# Editing a nanobody against a response regulator receiver domain

The surface this nanobody covers is a patchwork of helix, strand and loop, with exposed hydrophobic side chains and backbone groups among charged residues. It belongs to a response regulator receiver domain-containing protein from Pseudomonadaceae.

Target sequence: MKKVLLIDDDDDILIEVQEVISGLGFACYCAASVDAAIGEVKMHPDLDLIISDLRLPDQSGLRLLQLLAAENTSARSIPVIITSGHADRDDVVNLFRNGAVDFLPKPIHYEHLVALLGKMFPTHQMT

Starting nanobody: QVQLVESGGGLVQAGGSLRLSCAASGFTFDDYSMHWYRQAPGKEREWVAAINADGDRMHYADSVKGRFTISRDNAKNTVYLQMNSLKPEDTAVYYCNVKVLEDEYSVEDYWGQGTQVTVSA

Computed backbone of the complex, before any changes:
Amino acid sequence: MKKVLLIDDDDDILIEVQEVISGLGFACYCAASVDAAIGEVKMHPDLDLIISDLRLPDQSGLRLLQLLAAENTSARSIPVIITSGHADRDDVVNLFRNGAVDFLPKPIHYEHLVALLGKMFPTHQMT
Amino acid sequence: QVQLVESGGGLVQAGGSLRLSCAASGFTFDDYSMHWYRQAPGKEREWVAAINADGDRMHYADSVKGRFTISRDNAKNTVYLQMNSLKPEDTAVYYCNVKVLEDEYSVEDYWGQGTQVTVSA
């Protein structure tokens, strides 16, 4: 079973997107802050994907990327996708410099999420 | 205008190796992550590998881990895919991809025309 960590400080987004991801047959973990997300990564070093909001209450998703890049563990190898409702060119450049593999503009549409997961995990049997 | 041109595909026997290249132009190459995707006949396009702008962080699909290596040369605006221990299941058209911010709210995908890789049993 593929494991996804979803990071967003909006509880409604977490619930809605988690239900979609879980309904597709993924294990979906949630965090509402960078500090909580780092805790989840430590508890689940076998995470296959992180989907993180750019703007979080304690720190940015950019800082999350920097913290993961500094790891000498499997956490450094977990692909990270950043979501945002608003990003300028400098934000996007900094995300990709710091190891983001993709960027998803908000609102996150069901079809886009299904397509993304299907391309990244083509052998995963979606339900 | 963004342009990506893949090369290096061909016919190879199982267990063999190929090295793909993607020459990029029309954007600030060293600001962006680069990706490889592939599409086998009758299947959806699937992600293969990614490399960050600085070239020091790489990610791979499970099906290619340990066999494929992505790299980049920012002085030449080129991304590479070294494919070793090739299997018939690796037969596909391989595409280079970049996601570029076009305006404040729009990230556009750009694709090359692809290069065919055929792995015979």

Every structure here is predicted, and the binding outcomes are computed from those models rather than measured. Numbering runs sequentially along each chain, without an antibody scheme. The starting nanobody serves as the current lead until a trial betters it.

## Trial 1: Asp54 to Lys, Tyr105 to Arg

In the predictions, changing aspartate 54 to lysine and tyrosine 105 to arginine appears to impair binding. Asp54, in CDR2, forms a salt bridge with target Arg97, while Tyr105, in CDR3, only grazes target Gly85 and His86. The variant cannot be placed reliably, but a lysine facing an arginine could turn attraction into repulsion.

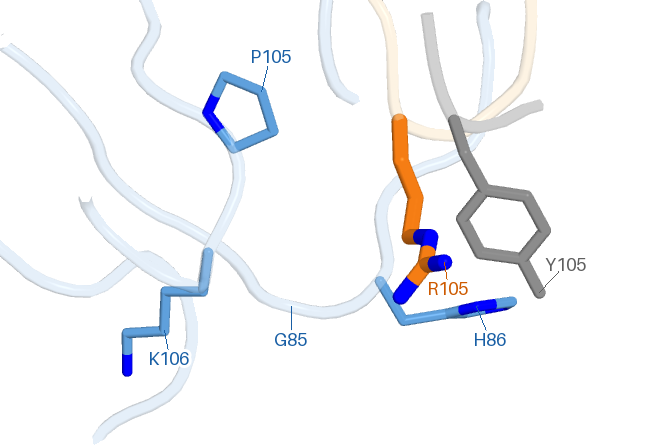
Tyrosine 105 to arginine near target Gly85 and His86, with the old side chain gray, the new one orange and target residues blue. The close-ups each come from a single predicted structure, whose polar contacts are dashed; the discussion ignores those that don't recur across predictions.

## Trial 2: Thr28 to Ile, Ser33 to Met

With threonine 28 to isoleucine and serine 33 to methionine, both in CDR1, predicted affinity is lower. Thr28 hardly reaches target Arg89, whereas Ser33 rests on target Phe96 and hydrogen bonds to the target backbone at Ala100. No dependable pose emerges; methionine may be too long for that spot.

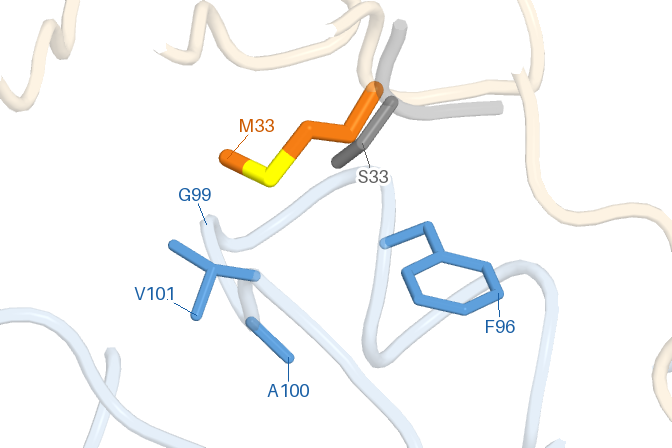
Serine 33 to methionine beside target Phe96, Ala100 and Val101.

## Trial 3: Tyr32 to Arg, Ser33 to Asn

For predicted binding, tyrosine 32 to arginine with serine 33 to asparagine is strongly detrimental. Both original residues lie against target Phe96. The new arrangement is uncertain, but I suspect these polar side chains cover the ring poorly, and the arginine adds positive charge near target Arg89 and Arg97.

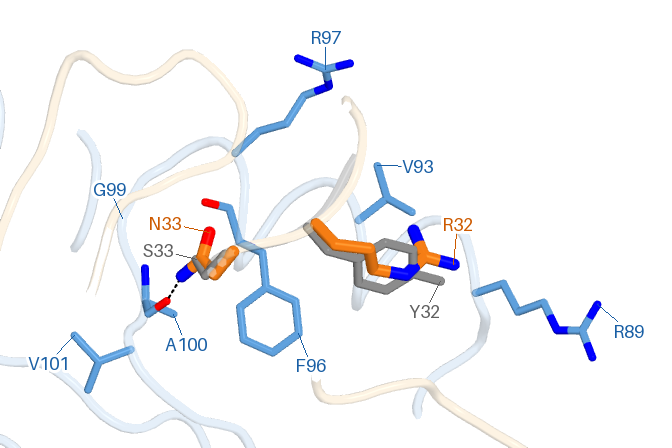
Tyrosine 32 to arginine and serine 33 to asparagine near target Arg89, Phe96 and Arg97.

## Trial 4: Tyr32 to Trp, Ser33 to Pro

The variant with tyrosine 32 to tryptophan and serine 33 to proline is predicted to bind much more tightly, and becomes the current lead. Where tyrosine covers only target Phe96, the larger indole also spans target Arg89 and Val93. Proline gives up the serine's hydrogen bond but sits against target Phe96 and Val101. Together they probably bury this hydrophobic patch better, though their shares cannot be separated.

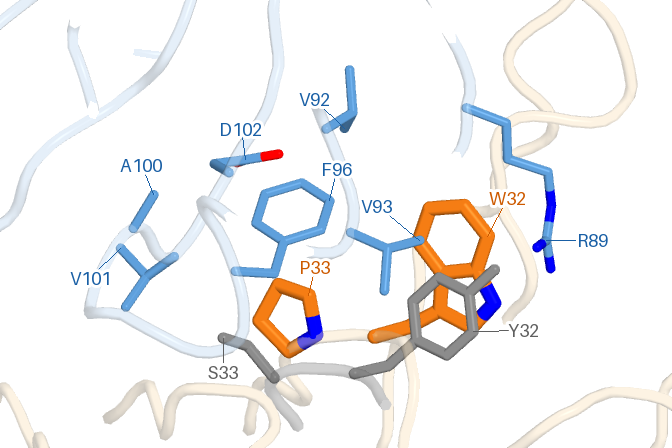
Tyrosine 32 to tryptophan and serine 33 to proline with target Arg89, Val93, Phe96 and Val101.

## Trial 5: Pro33 to Ala, Lys99 to Leu

Proline 33 to alanine with lysine 99 to leucine gives a large predicted loss of affinity. The edits shrink the residue on target Phe96 and Val101 and remove the CDR3 lysine's salt bridge to target Asp102. With no trustworthy pose to inspect, either could be responsible.

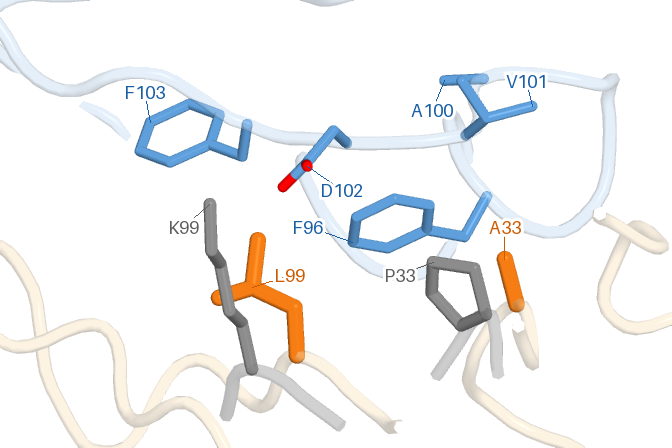
Proline 33 to alanine and lysine 99 to leucine near target Phe96, Val101 and Asp102.

## Trial 6: Ala50 to Val, Tyr105 to His

After alanine 50 to valine and tyrosine 105 to histidine, computed binding worsens. Valine, in CDR2, meets target Val101 just as alanine does. Histidine stays against target His86 but trades the tyrosine's hydrogen bond with that residue for one to the target backbone at Gly85. These similar contacts do not explain the loss.

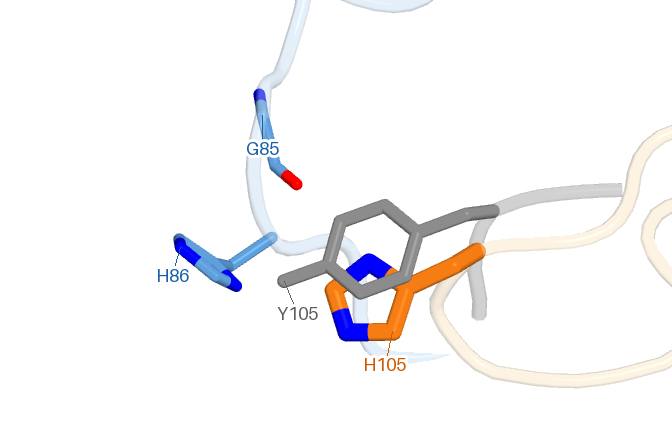
Tyrosine 105 to histidine beside target Gly85 and His86.

## Trial 7: Asp54 to Gly, Leu101 to Ile

Changing aspartate 54 to glycine and leucine 101 to isoleucine appears to improve modelled binding, making this the current lead. Glycine largely gives up the aspartate's packing on target Arg97, yet binder Asn52 gains a hydrogen bond to the backbone of target Phe96. In CDR3, leucine lies on target Arg89 and Val92, whereas isoleucine meets target Phe96 and Phe103. A more flexible CDR2 turn or better aromatic packing may outweigh the lost contacts between binder Tyr105 and target His86.

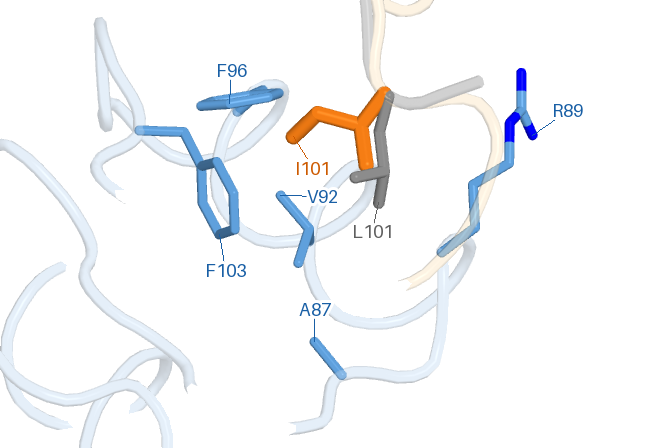
Leucine 101 to isoleucine among target Arg89, Val92, Phe96 and Phe103.

## Trial 8: Asp103 to Glu, Glu104 to Asp

With aspartate 103 to glutamate and glutamate 104 to aspartate, predicted affinity is higher, and the pair joins the current lead. These CDR3 positions scarcely touch the target before or after, so the effect is probably indirect. Binder Lys99 now packs on target Phe103, binder Ile101 on target Arg89, and binder Tyr105 on target Ala87. The loop seems to settle better, although binder Asp31 loses its salt bridge to target Arg89.

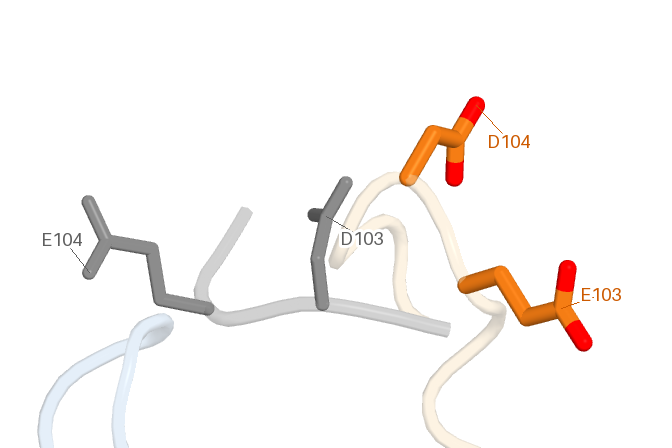
Aspartate 103 to glutamate and glutamate 104 to aspartate, with the old binder laid onto the new pose and no target residue close enough to draw.

## Trial 9: Asn52 to Val, Val100 to Leu

Asparagine 52 to valine with valine 100 to leucine is detrimental to predicted binding. Val52 still touches target Gly99, but its side chain cannot replace the asparagine's hydrogen bond to the backbone of target Phe96. Neighbouring Ala53 loses its own backbone bond there, suggesting that the CDR2 turn loosens. Binder position 100 goes from marginal contact with target Phe103 to no steady contact.

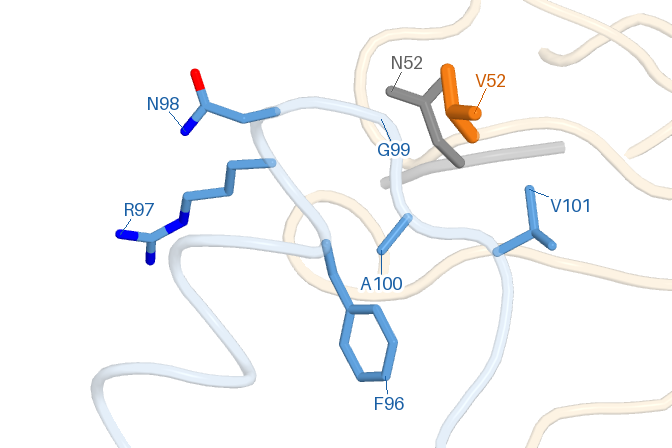
Asparagine 52 to valine near target Phe96, Arg97 and Gly99.

## Trial 10: Pro33 to Ala, Lys99 to Leu

Made on the current lead, proline 33 to alanine with lysine 99 to leucine is again predicted to bind much less tightly. This time there is a pose to read. Alanine keeps both proline contacts, and leucine still touches target Phe103, but the lysine's salt bridge to target Asp102 and hydrogen bond to the Phe103 backbone are gone. That points toward the lysine without isolating it.

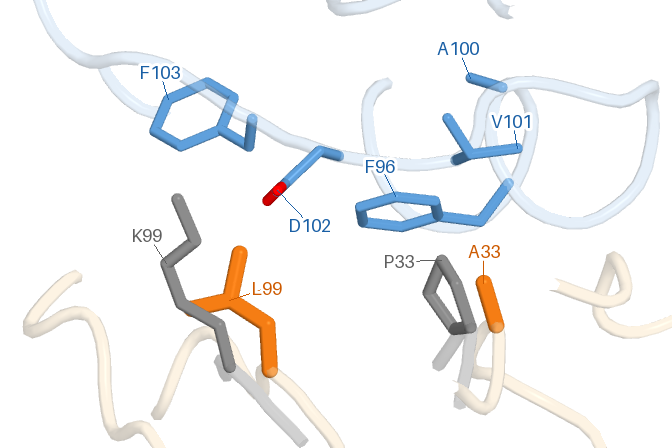
Proline 33 to alanine and lysine 99 to leucine with target Phe96, Asp102 and Phe103.

## Trial 11: Ile51 to Leu, Ile101 to Val

Isoleucine 51 to leucine with isoleucine 101 to valine brings a predicted loss of affinity. Binder position 51 only brushes target Val101 either way. The shorter valine keeps its backbone hydrogen bond to target Arg89 and its contact with Phe103, but stops packing on target Arg89 and Val92. It may underfill the space.

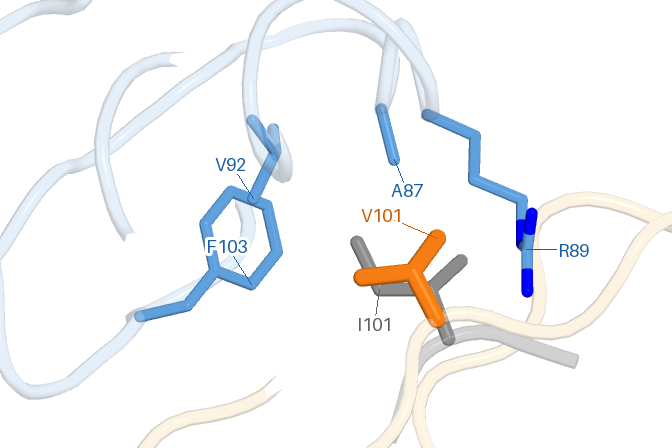
Isoleucine 101 to valine among target Arg89, Val92 and Phe103.

## Trial 12: Arg57 to Gln, Lys99 to Ala

After arginine 57 to glutamine and lysine 99 to alanine, computed binding worsens sharply. Glutamine removes a like charge near target Arg76 but loses contact with target Ala69. Alanine barely reaches target Asp102 and forfeits the lysine's hold on target Phe103. New CDR2 hydrogen bonds to target Ser77 apparently cannot make up for the missing salt bridge and packing.

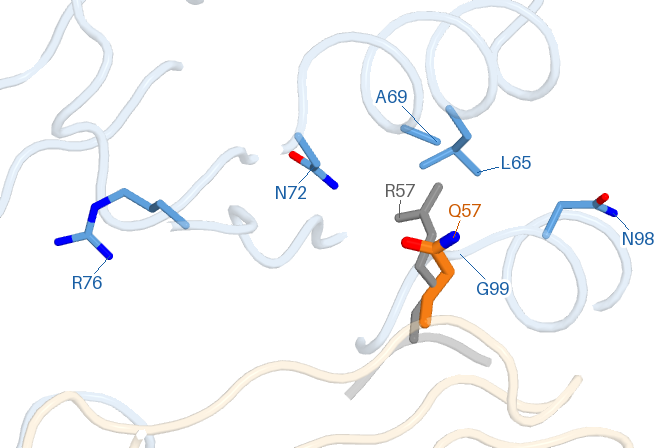
Arginine 57 to glutamine near target Ala69, Arg76 and Gly99.

## Trial 13: Ala53 to Glu, Glu102 to Asp

Changing alanine 53 to glutamate and glutamate 102 to aspartate appears to impair modelled binding severely. Ala53 nestles against target Phe96 and Arg97, bonded backbone to backbone with Phe96, while binder Glu102 only skims target Arg89. The variant has no reliable pose. Glutamate might look a good partner for the target's Arg97, but there may be no room for it.

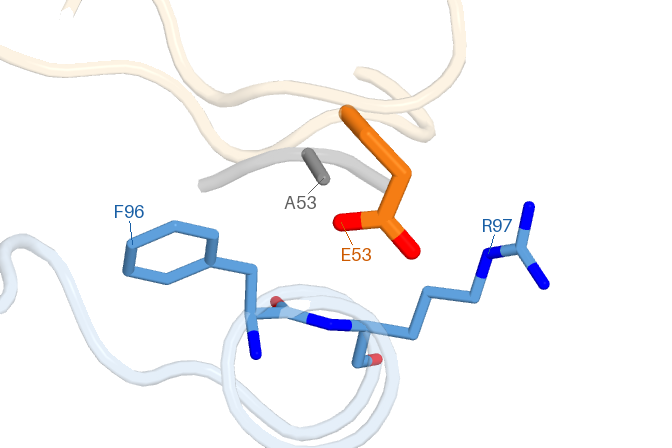
Alanine 53 to glutamate beside target Phe96 and Arg97.

## Trial 14: His35 to Met, Lys99 to Met

With histidine 35 to methionine and lysine 99 to methionine, predicted affinity is far lower. The methionines pack widely, between them touching target Phe96, Val101, Asp102 and Phe103. However, the CDR1 histidine's hydrogen bond to the backbone of target Val101 disappears, as do both polar links from the lysine. Covering an aspartate without a charged partner is probably costly.

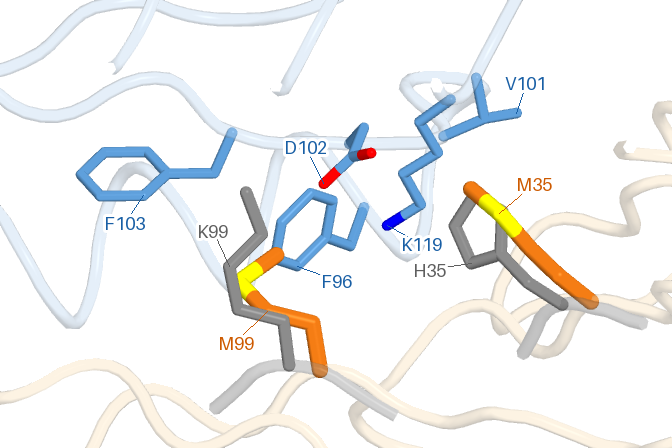
Histidine 35 to methionine and lysine 99 to methionine with target Val101, Asp102 and Phe103.

## Trial 15: Asn52 to Ile, His59 to Leu

For predicted binding, asparagine 52 to isoleucine with histidine 59 to leucine is strongly detrimental. Isoleucine repeats the pattern of valine, keeping target Gly99 while both CDR2 hydrogen bonds to target Phe96 vanish. Leucine retains most of the histidine's packing but loses target Ile78 and the hydrogen bond to the Ser77 backbone. This stretch of target backbone seems to need polar partners.

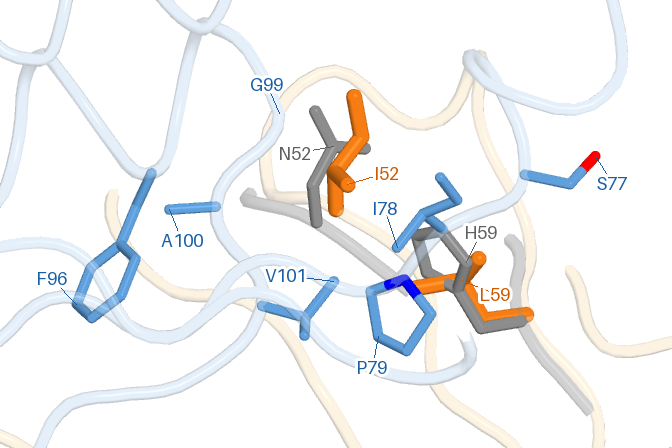
Asparagine 52 to isoleucine and histidine 59 to leucine near target Ser77, Ile78, Phe96 and Gly99.

## Trial 16: Asp31 to Gly, Ile101 to Leu

The variant with aspartate 31 to glycine and isoleucine 101 to leucine is predicted to bind much less tightly. Glycine removes a CDR1 salt bridge to target Arg97 and most of the contact with target Val93. Restoring leucine keeps target Arg89 and Phe103 but loses Val92. Since earlier leads accommodate leucine, I suspect the salt bridge matters more.

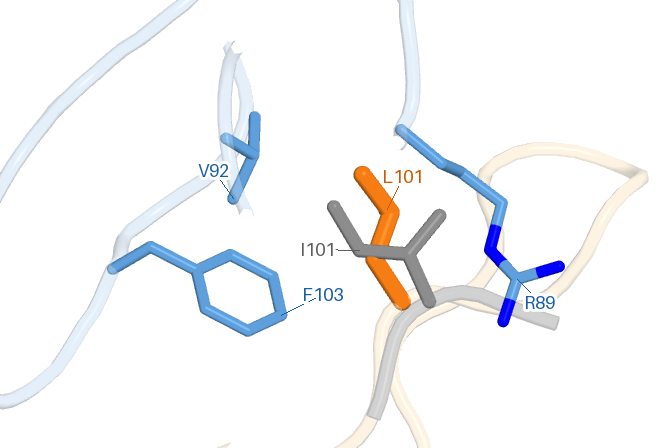
Isoleucine 101 to leucine among target Arg89, Val92 and Phe103.

## Trial 17: Pro33 to Ala, Tyr105 to Asp

Proline 33 to alanine with tyrosine 105 to aspartate gives a predicted loss of affinity. Here alanine keeps target Val101 but lets go of Phe96. The tyrosine lies across target His86, Ala87 and Arg89, whereas aspartate merely grazes the first two. Both edits remove packing, which plausibly explains the decline.

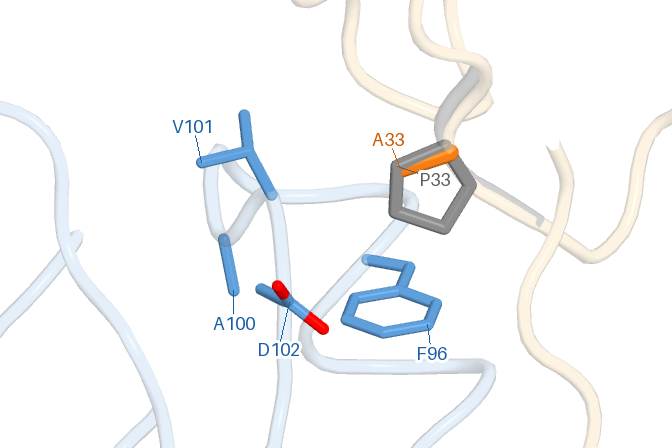
Proline 33 to alanine beside target Phe96 and Val101.

## The overall best design

The best design comes from trial 8 and carries Trp32, Pro33, Gly54, Ile101, Glu103 and Asp104. Its interface is modelled with confidence, and its predicted binding is far better than the starting nanobody's.

Final nanobody: QVQLVESGGGLVQAGGSLRLSCAASGFTFDDWPMHWYRQAPGKEREWVAAINAGGDRMHYADSVKGRFTISRDNAKNTVYLQMNSLKPEDTAVYYCNVKVIEEDYSVEDYWGQGTQVTVSA

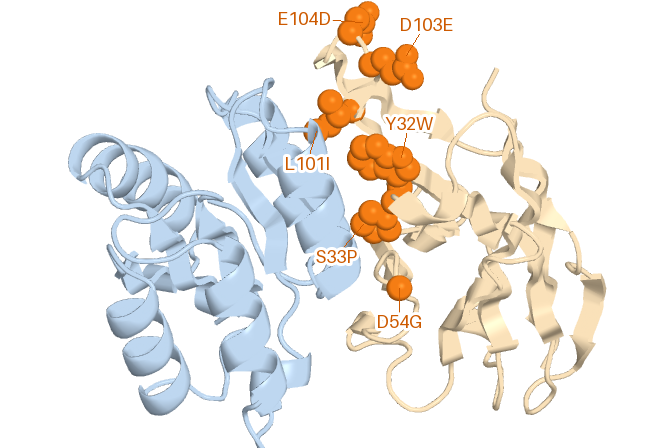
The whole final complex, with the target pale blue, the binder pale orange and side chains that differ from the start as orange spheres.

## What this target wants from a binder

Because every trial pairs two edits, preferences at single positions remain inferences. The predictions favor close-fitting cover for the target's Val92, Val93, Phe96, Val101 and Phe103: a large aromatic at binder position 32, a compact proline at 33 and isoleucine at 101. Binder Tyr105 extends that cover toward target His86, Ala87 and Arg89.

They also favor specific polar partners. Binder Lys99 pairs with target Asp102, and every variant replacing it fares far worse. Binder Asp31 pairs with target Arg97, while binder His35, Asn52 and His59 hydrogen bond to exposed target backbone. The CDR2 turn does best with small residues, Ala53 and Gly54.

The models argue against adding positive charge near the target's Arg89 and Arg97, putting long side chains at binder positions 33 or 53, and trading these salt bridges and hydrogen bonds for hydrophobic contact.